# Nanobody mutations against a Nudix hydrolase domain-containing protein

The target was a Nudix hydrolase domain-containing protein from Gammaproteobacteria.

Target sequence: MTEFSGCKLALILNGKLLVYKRDFSDSIPFSGMYDLPGGGREGEESPVECVLRELEEEFGLQVSEERLSYCEKYALSSGSYGYFYAAKICEEELNMISFGNEGVSWQMMSIHDYLSKTDSIPHLKERIHKYLERAL

Starting nanobody (VHH), numbered sequentially rather than by an antibody scheme: EVQLVESGGGLVQPGGSLRLSCAASGRTFSINVMGWFRQAPGQEREFVALIILDVNATDYSDSAKGRFTISRDNAKNTVYLQMNSLKPEDTGVYFCAAKRSIMSAELYWGQGTQVTVSS

Modelled complex:
């Protein structure tokens, strides 16, 4: 049994991340900030099932498990755990995105820009730094 | 298994430029991360730059940012380090490193190429 509350996914092409801007609302955390695909656990799903379900729901993309090239389990401030994944995305998949109603907009943003922006979600910047650090 | 050969080192004046190359041979079809480290006399080997090949994601040490650029040749198993605005403190032996994936433990090393920056 795997204890976790949510998953996030870095989808990367040519040094750019698939990101989306969260809705502007006083009632949600990280309102208006740049987020990555992913979300909270539903039912008894595994971390991989969770992140791939969220990707399909939010972006209309069906991606198989073997596309995931990186996995990090990390502690959340809540005392629960999250899982952070990375995978390559291709141009054809970008053209097939069917963006849901979970945010304002999506874009491919360079990893450098995402890490430098004050309105990028801080704990996700930490995960991306770790991803790069683990590379070598 | 995998052999890495660096080239392009040499003597250069401060403010000058050098381009290092790292050619990989052997079982290279599985290599997905390549990068550069350097070692000054009496110092520990330190990270300079990396590239994750399938996604072209790069990272740099603080001392390299803005001056160095890592790149790859899609037609060959070769990565480059373009070093601009060189300073005496960049002097050292530059080593190419590679591994199969981010999650792999096994790291391959080249023999190194000397870079000397002196006035």
């Amino acid at each position: 049994m795997t204890e976790f509350s949510g998953c996030k996914l870095a989808l990367i092409l040519n040094g750019k991340l698939l990101v989306y801007k969260r809705d502007f609302s006083d009632s949600i955390p990280f309102s208006g900030m740049y987020d990555l695909p992913g979300g909270g656990r539903e039912g008894e799903e595994s971390p991989v099932e969770c992140v791939l379900r969220e990707l399909e729901e939010e972006f209309g993309l069906q991606v198989s498990e073997e596309r995931l090239s990186y996995c990090e389990k990390y502690a959340l401030s809540s005392g629960s755990y999250g899982y952070f994944y990375a995978a390559k995305i291709c141009e054809e998949e970008l053209n097939m995105i069917s963006f849901g109603n979970e945010g304002v907009s999506w874009q491919m943003m360079s990893i450098h820009d995402y890490l430098s922006k004050t309105d990028s979600i801080p704990h996700l910047k930490e995960r991306i730094h770790k991803y790069l650090e683990r590379a070598l | 298994e995998v052999q890495l050969v660096e080239s392009g080192g040499g003597l250069v004046q401060p403010g000058g430029s050098l381009r290092l190359s790292c050619a990989a041979s052997g079982r290279t079809f599985s290599i997905n991360v390549m990068g550069w480290f350097r070692q000054a006399p009496g110092q520990e080997r330190e990270f300079v730059a990396l590239i994750i090949l399938d996604v072209n994601a790069t990272d740099y040490s603080d001392s390299a940012k803005g001056r160095f650029t890592i790149s790859r040749d899609n037609a060959k198993n070769t990565v480059y380090l373009q070093m601009n605005s060189l300073k005496p403190e960049d002097t050292g032996v530059y080593f190419c490193a590679a591994k199969r994936s981010i999650m792999s433990a096994e790291l391959y090393w080249g023999q190194g190429t000397q870079v000397t920056v002196s006035s």

All structures and binding outcomes here were computed, not measured.

## V33I + I52L

The predicted interface of V33I + I52L was far worse than that of the starting design, which remained the current lead. Binder V33 in CDR1 had rested against target A135 and L136, and binder I52 in CDR2 against target Y131 and A135. The mutant could not be placed reliably on the target. Both mutations preserved hydrophobicity, suggesting that shape mattered at one or both sites.

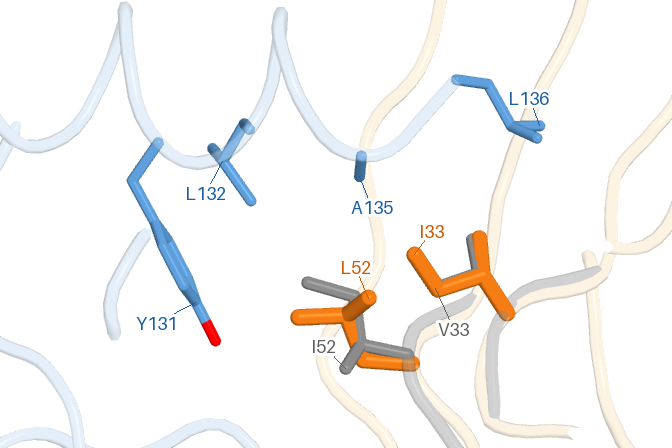
I52L and V33I overlaid on the earlier pose near target Y131, A135 and L136, with old side chains gray, new ones orange and target residues blue. Dashes in these pictures mark polar contacts in a single prediction; the text follows the consensus of the predictions, so the two can differ.

## M34E + M103R

M34E + M103R amounted to a large loss for predicted binding. Binder M34 had only grazed target L136, whereas M103 in CDR3 had lain against target Y70 and R134. No dependable pose emerged. Arginine may have been repelled by target R134, or glutamate may have disturbed a position that usually faces the nanobody core.

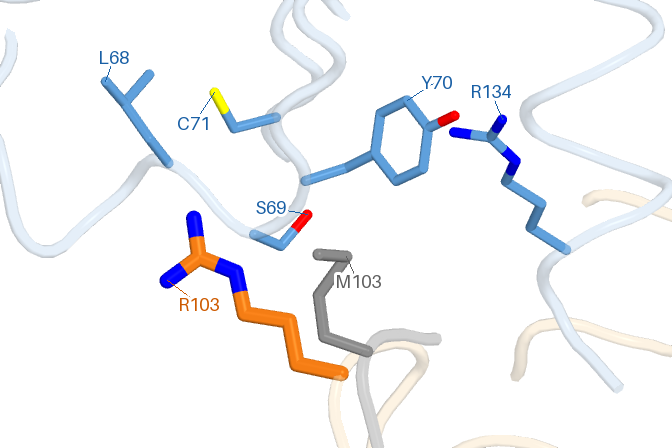
M103R beside target S69, Y70, C71 and R134.

## D59V + M103Y

Adding D59V + M103Y to the current lead greatly loosened its modelled grip. D59 in CDR2 had contacted target L132, a seemingly suitable partner for valine, but the mutant's placement was uncertain. A rigid tyrosine may have fitted poorly where flexible methionine had met target Y70 and R134, although the two effects were not separated.

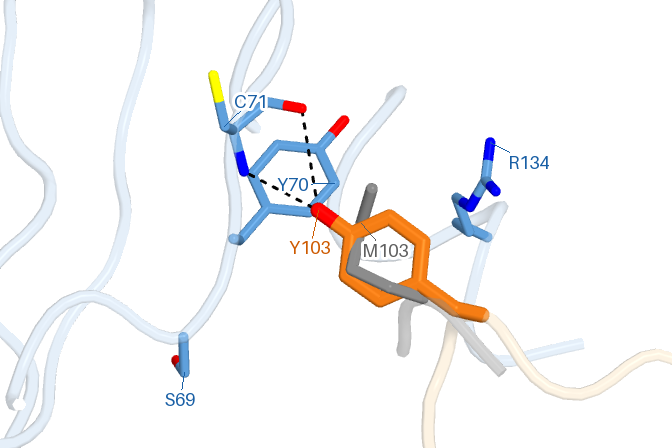
M103Y beside target S69, Y70, C71 and R134.

## I102V + M103R

The computed interface of I102V + M103R fell far below that of the current lead. I102 in CDR3 had nestled among target Y70, Y131, R134 and A135, and the mutant had no trustworthy pose. This second loss involving M103R cast suspicion on a positive charge near target R134.

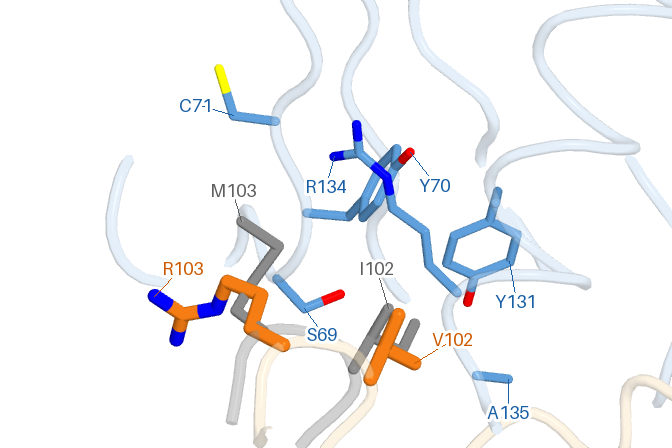
I102V and M103R with target Y70, Y131, R134 and A135.

## I52E

I52E was a major setback for predicted binding. Isoleucine had covered target Y131 and A135, and with glutamate no clear binding mode remained. The probable cause was the cost of burying a charge against this largely nonpolar helix surface.

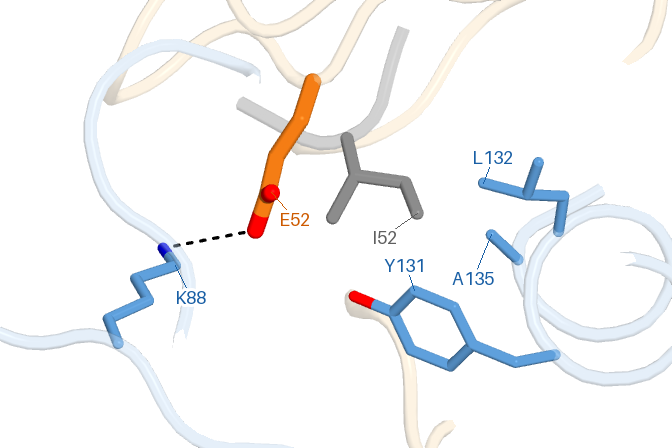
I52E near target K88, Y131, L132 and A135.

## D59Y + K99W

Grafting D59Y + K99W onto the current lead sharply weakened its predicted hold. K99 in CDR3 had hydrogen-bonded to the backbone of target R134 and A135, while binder D59 had touched target L132. The new contacts could not be assigned. Lysine suits the exposed carbonyls at a helix end, a role that bulky tryptophan probably could not fill, though D59Y may also have contributed.

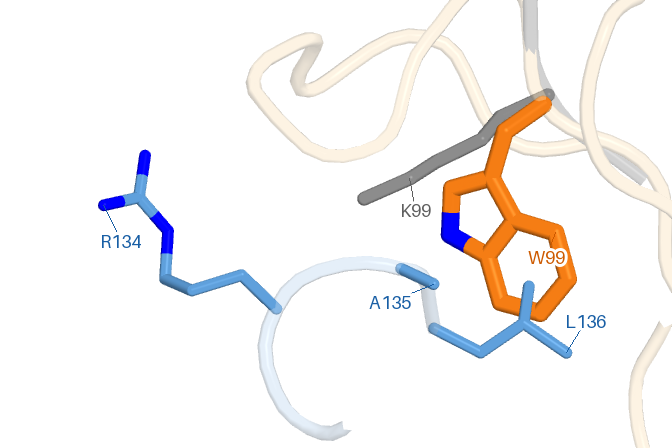
K99W overlaid on the earlier pose, with target R134, A135 and L136.

## M34F + L107K

The predicted interface of M34F + L107K surpassed that of the starting design, and this mutant became the current lead. Binder F34 made no steady target contact, and K107 in CDR3 only brushed target L136, as leucine had.

Elsewhere, target L136 exchanged binder V33 and F37 for framework F47. Binder N56 traded its hydrogen bond to target N14 for a backbone bond with target G15, and binder K99 came close to the like charge of target R134. The benefit was presumably indirect and could not be assigned to either mutation.

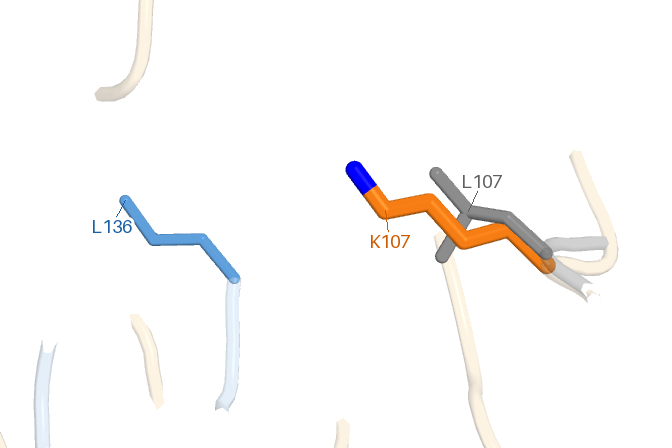
L107K near target L136.

## V55S + M103D

V55S + M103D represented a large loss for modelled binding. V55 in CDR2 had leaned on target I12 and K88 while its backbone paired with target N14 and G15. Binder M103 had contacted target Y70 and made a backbone hydrogen bond to target R134. The mutant lacked a reliable pose, perhaps because both replacements removed nonpolar surface, even though aspartate offered a countercharge to target R134.

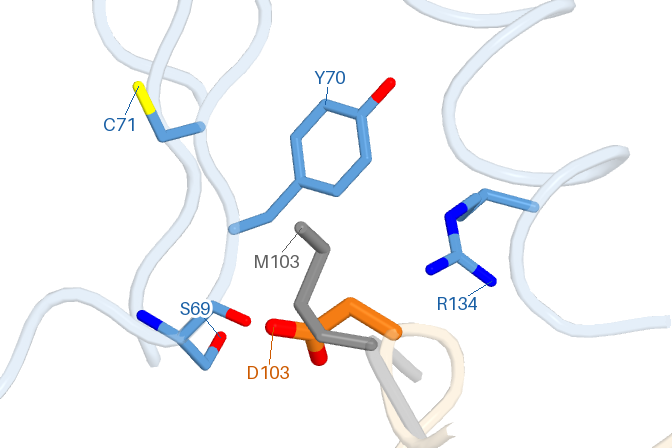
M103D overlaid on the earlier pose, with target Y70, C71 and R134.

## S101G + I102V

Adding S101G + I102V improved the predicted grip, and both mutations were carried forward. Binder position 101 had no steady target contact before or after. Binder V102 kept target Y131, R134 and A135 but lacked the contact with target Y70, which returned in later models. Glycine may have let CDR3 settle more comfortably, but the contacts did not explain the gain. Valine's acceptance here further implicated M103R in the earlier I102V + M103R loss.

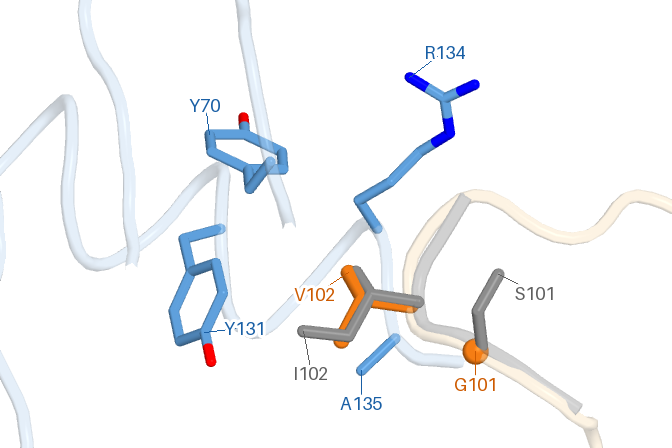
I102V and S101G with target Y70, Y131, R134 and A135.

## A57V

The computed interface of A57V was better than that of the current lead, which it replaced. Alanine at this CDR2 position had scarcely reached target G15 and I111, whereas valine sat against target I12 and I111. Binder N56 also regained its hydrogen bond to target N14. The larger, branched side chain probably filled spare room beside the two hydrophobic isoleucines.

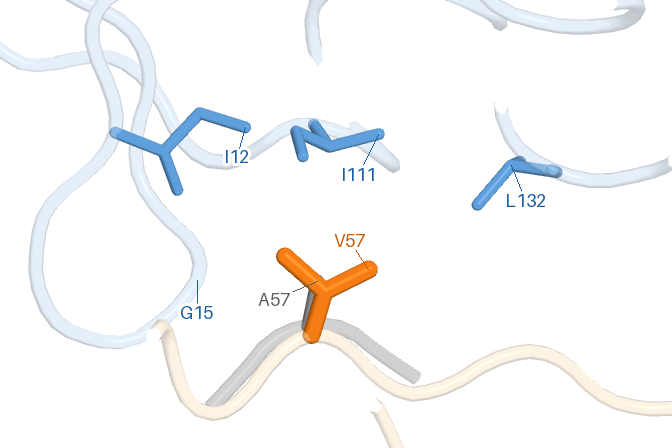
A57V among target I12, G15, I111 and L132.

## S104G

S104G made little difference to predicted binding and was not kept. Serine and glycine at this CDR3 position both merely skimmed target R134, suggesting that the hydroxyl contributed little.

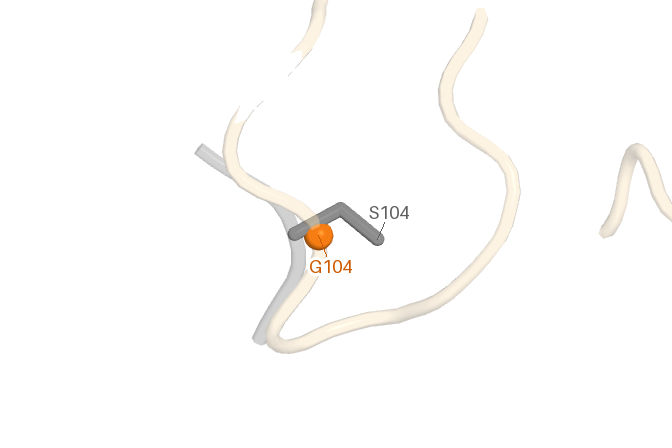
S104G, with no target residue close enough to be drawn.

## L50I

Introducing L50I left the modelled grip about the same, and leucine was retained. L50 in CDR2 had contacted target L136, and isoleucine reached target A135 as well. Either isomer apparently supplied enough nonpolar surface.

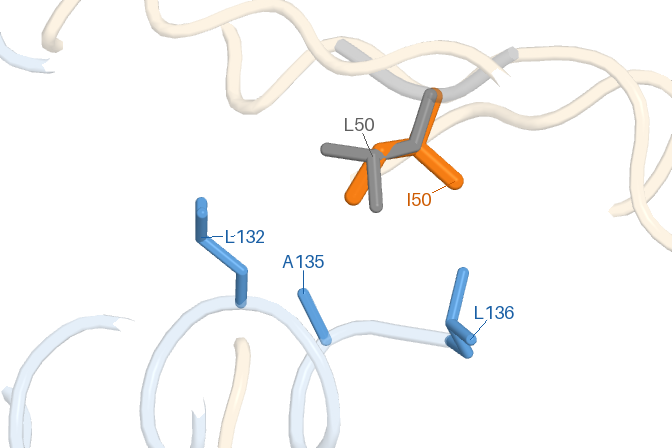
L50I beside target L132, A135 and L136.

## V57R + K99L

The predicted interface of V57R + K99L was far poorer than that of the current lead. Binder V57 had occupied the patch at target I12 and I111, and binder K99 had bonded to the backbone of target R134, A135 and L136. No convincing pose was found. Either a long, charged residue on the hydrophobic patch or the loss of lysine's hydrogen-bond donor could have been responsible.

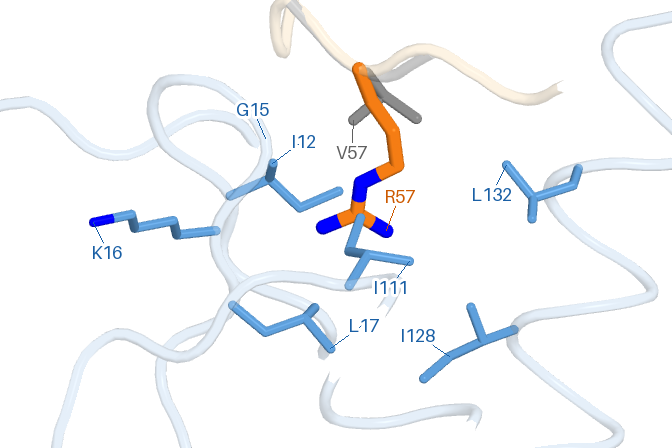
V57R overlaid on the earlier pose, with target I12, G15, I111 and L132.

## S104D

S104D was essentially neutral for predicted binding and was set aside. Serine's marginal contact with target R134 gave way to no steady contact, so aspartate gained no lasting salt bridge. As with glycine, the result suggested a tolerant, peripheral position.

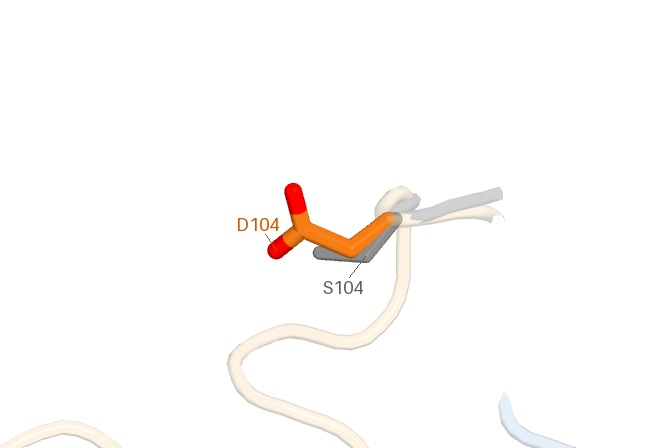
S104D, with no target residue within drawing range.

## L50M + V102F

Grafting L50M + V102F onto the current lead loosened its predicted grip. Binder F102 touched the same target residues as valine, while binder M50 met target L132 and A135 instead of L136. Target L136 moved from binder F47 to V33, F37 and A97 and lost its hydrogen bond with binder K99. Binder V57 also lost target I12. The bulkier ring or the longer methionine may have shifted the fit.

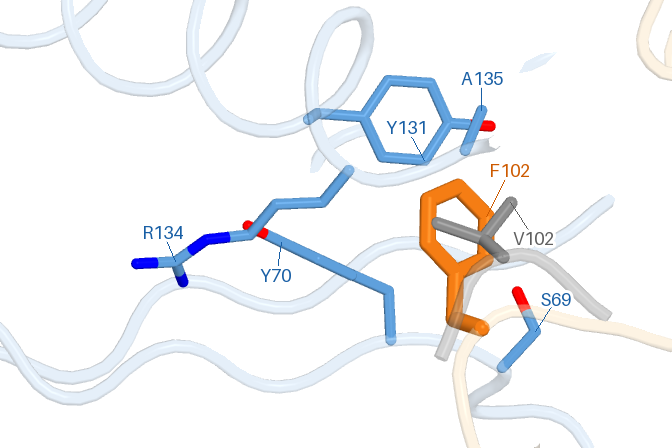
V102F among target Y70, Y131, R134 and A135.

## V55T + V102Q

The computed interface of V55T + V102Q was far worse than that of the current lead. Binder T55 preserved valine's contacts. Binder Q102 gained a hydrogen bond to the backbone of target Y131 but lost target Y70 and R134. Binder N56 and K99 lost their bonds to target G15 and R134, respectively, and target L136 again left binder F47. Burying polar groups at one or both sites probably cost more than the new bond returned.

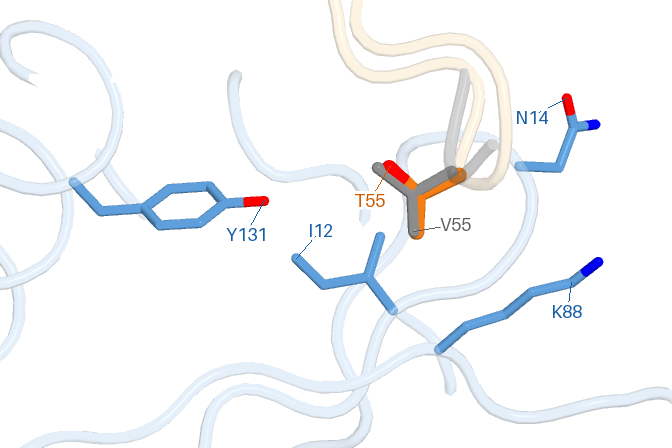
V55T near target I12, N14, K88 and Y131.

## L50I + K99R

L50I + K99R was a loss for predicted binding. Binder I50 again contacted target A135 and L136. Binder R99 still bonded to the backbone of target L136 but no longer to that of R134 or A135, and it stayed near the positive charge of target R134. Because L50I alone had been neutral, K99R was the likely cause, suggesting that lysine's geometry mattered beyond its charge.

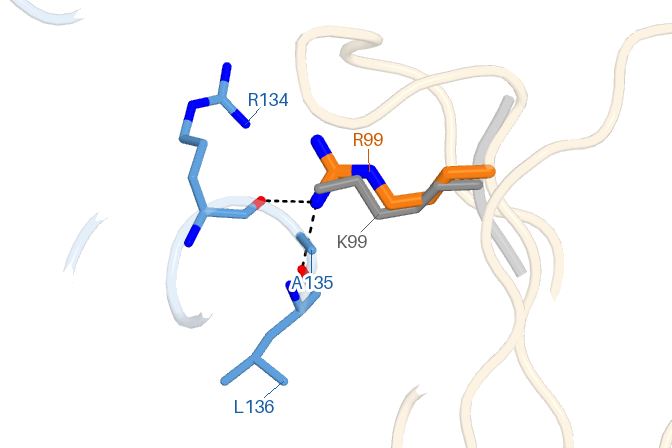
K99R beside target R134, A135 and L136.

## M34F + A57V + S101G + I102V + L107K

The best design overall carried these five mutations. Its interface was confidently modelled, and its predicted binding was far better than that of the starting nanobody.

Final sequence: EVQLVESGGGLVQPGGSLRLSCAASGRTFSINVFGWFRQAPGQEREFVALIILDVNVTDYSDSAKGRFTISRDNAKNTVYLQMNSLKPEDTGVYFCAAKRGVMSAEKYWGQGTQVTVSS

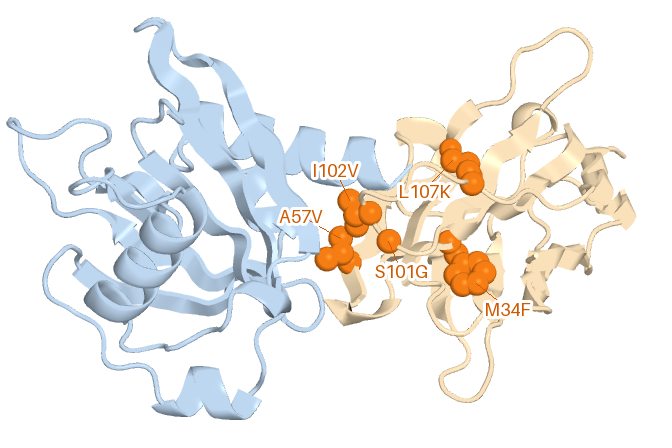
The final complex, with the target pale blue, the binder pale orange and side chains that differ from the start as orange spheres.

The predictions favored compact aliphatic side chains on two neighboring target surfaces. Binder I52, V102 and leucine or isoleucine at position 50 covered the terminal helix and tail, with binder F47 against target L136 and binder M103 against target Y70 and C71. Binder V55 and V57 covered the patch around target I12, K88 and I111, supported by hydrogen bonds from binder V55 and N56 to target N14 and G15. Lysine was preferred at binder position 99, where it bonded to the backbone at the helix end.

Binder F34, G101 and K107 accompanied gains without substantial contacts of their own, and position 104 was tolerant. The predictions argued against glutamate at binder position 52 and, less directly because the mutations came in pairs, against replacing K99 or M103, putting polar or charged groups at positions 55, 57 or 102, and placing a large ring at position 102.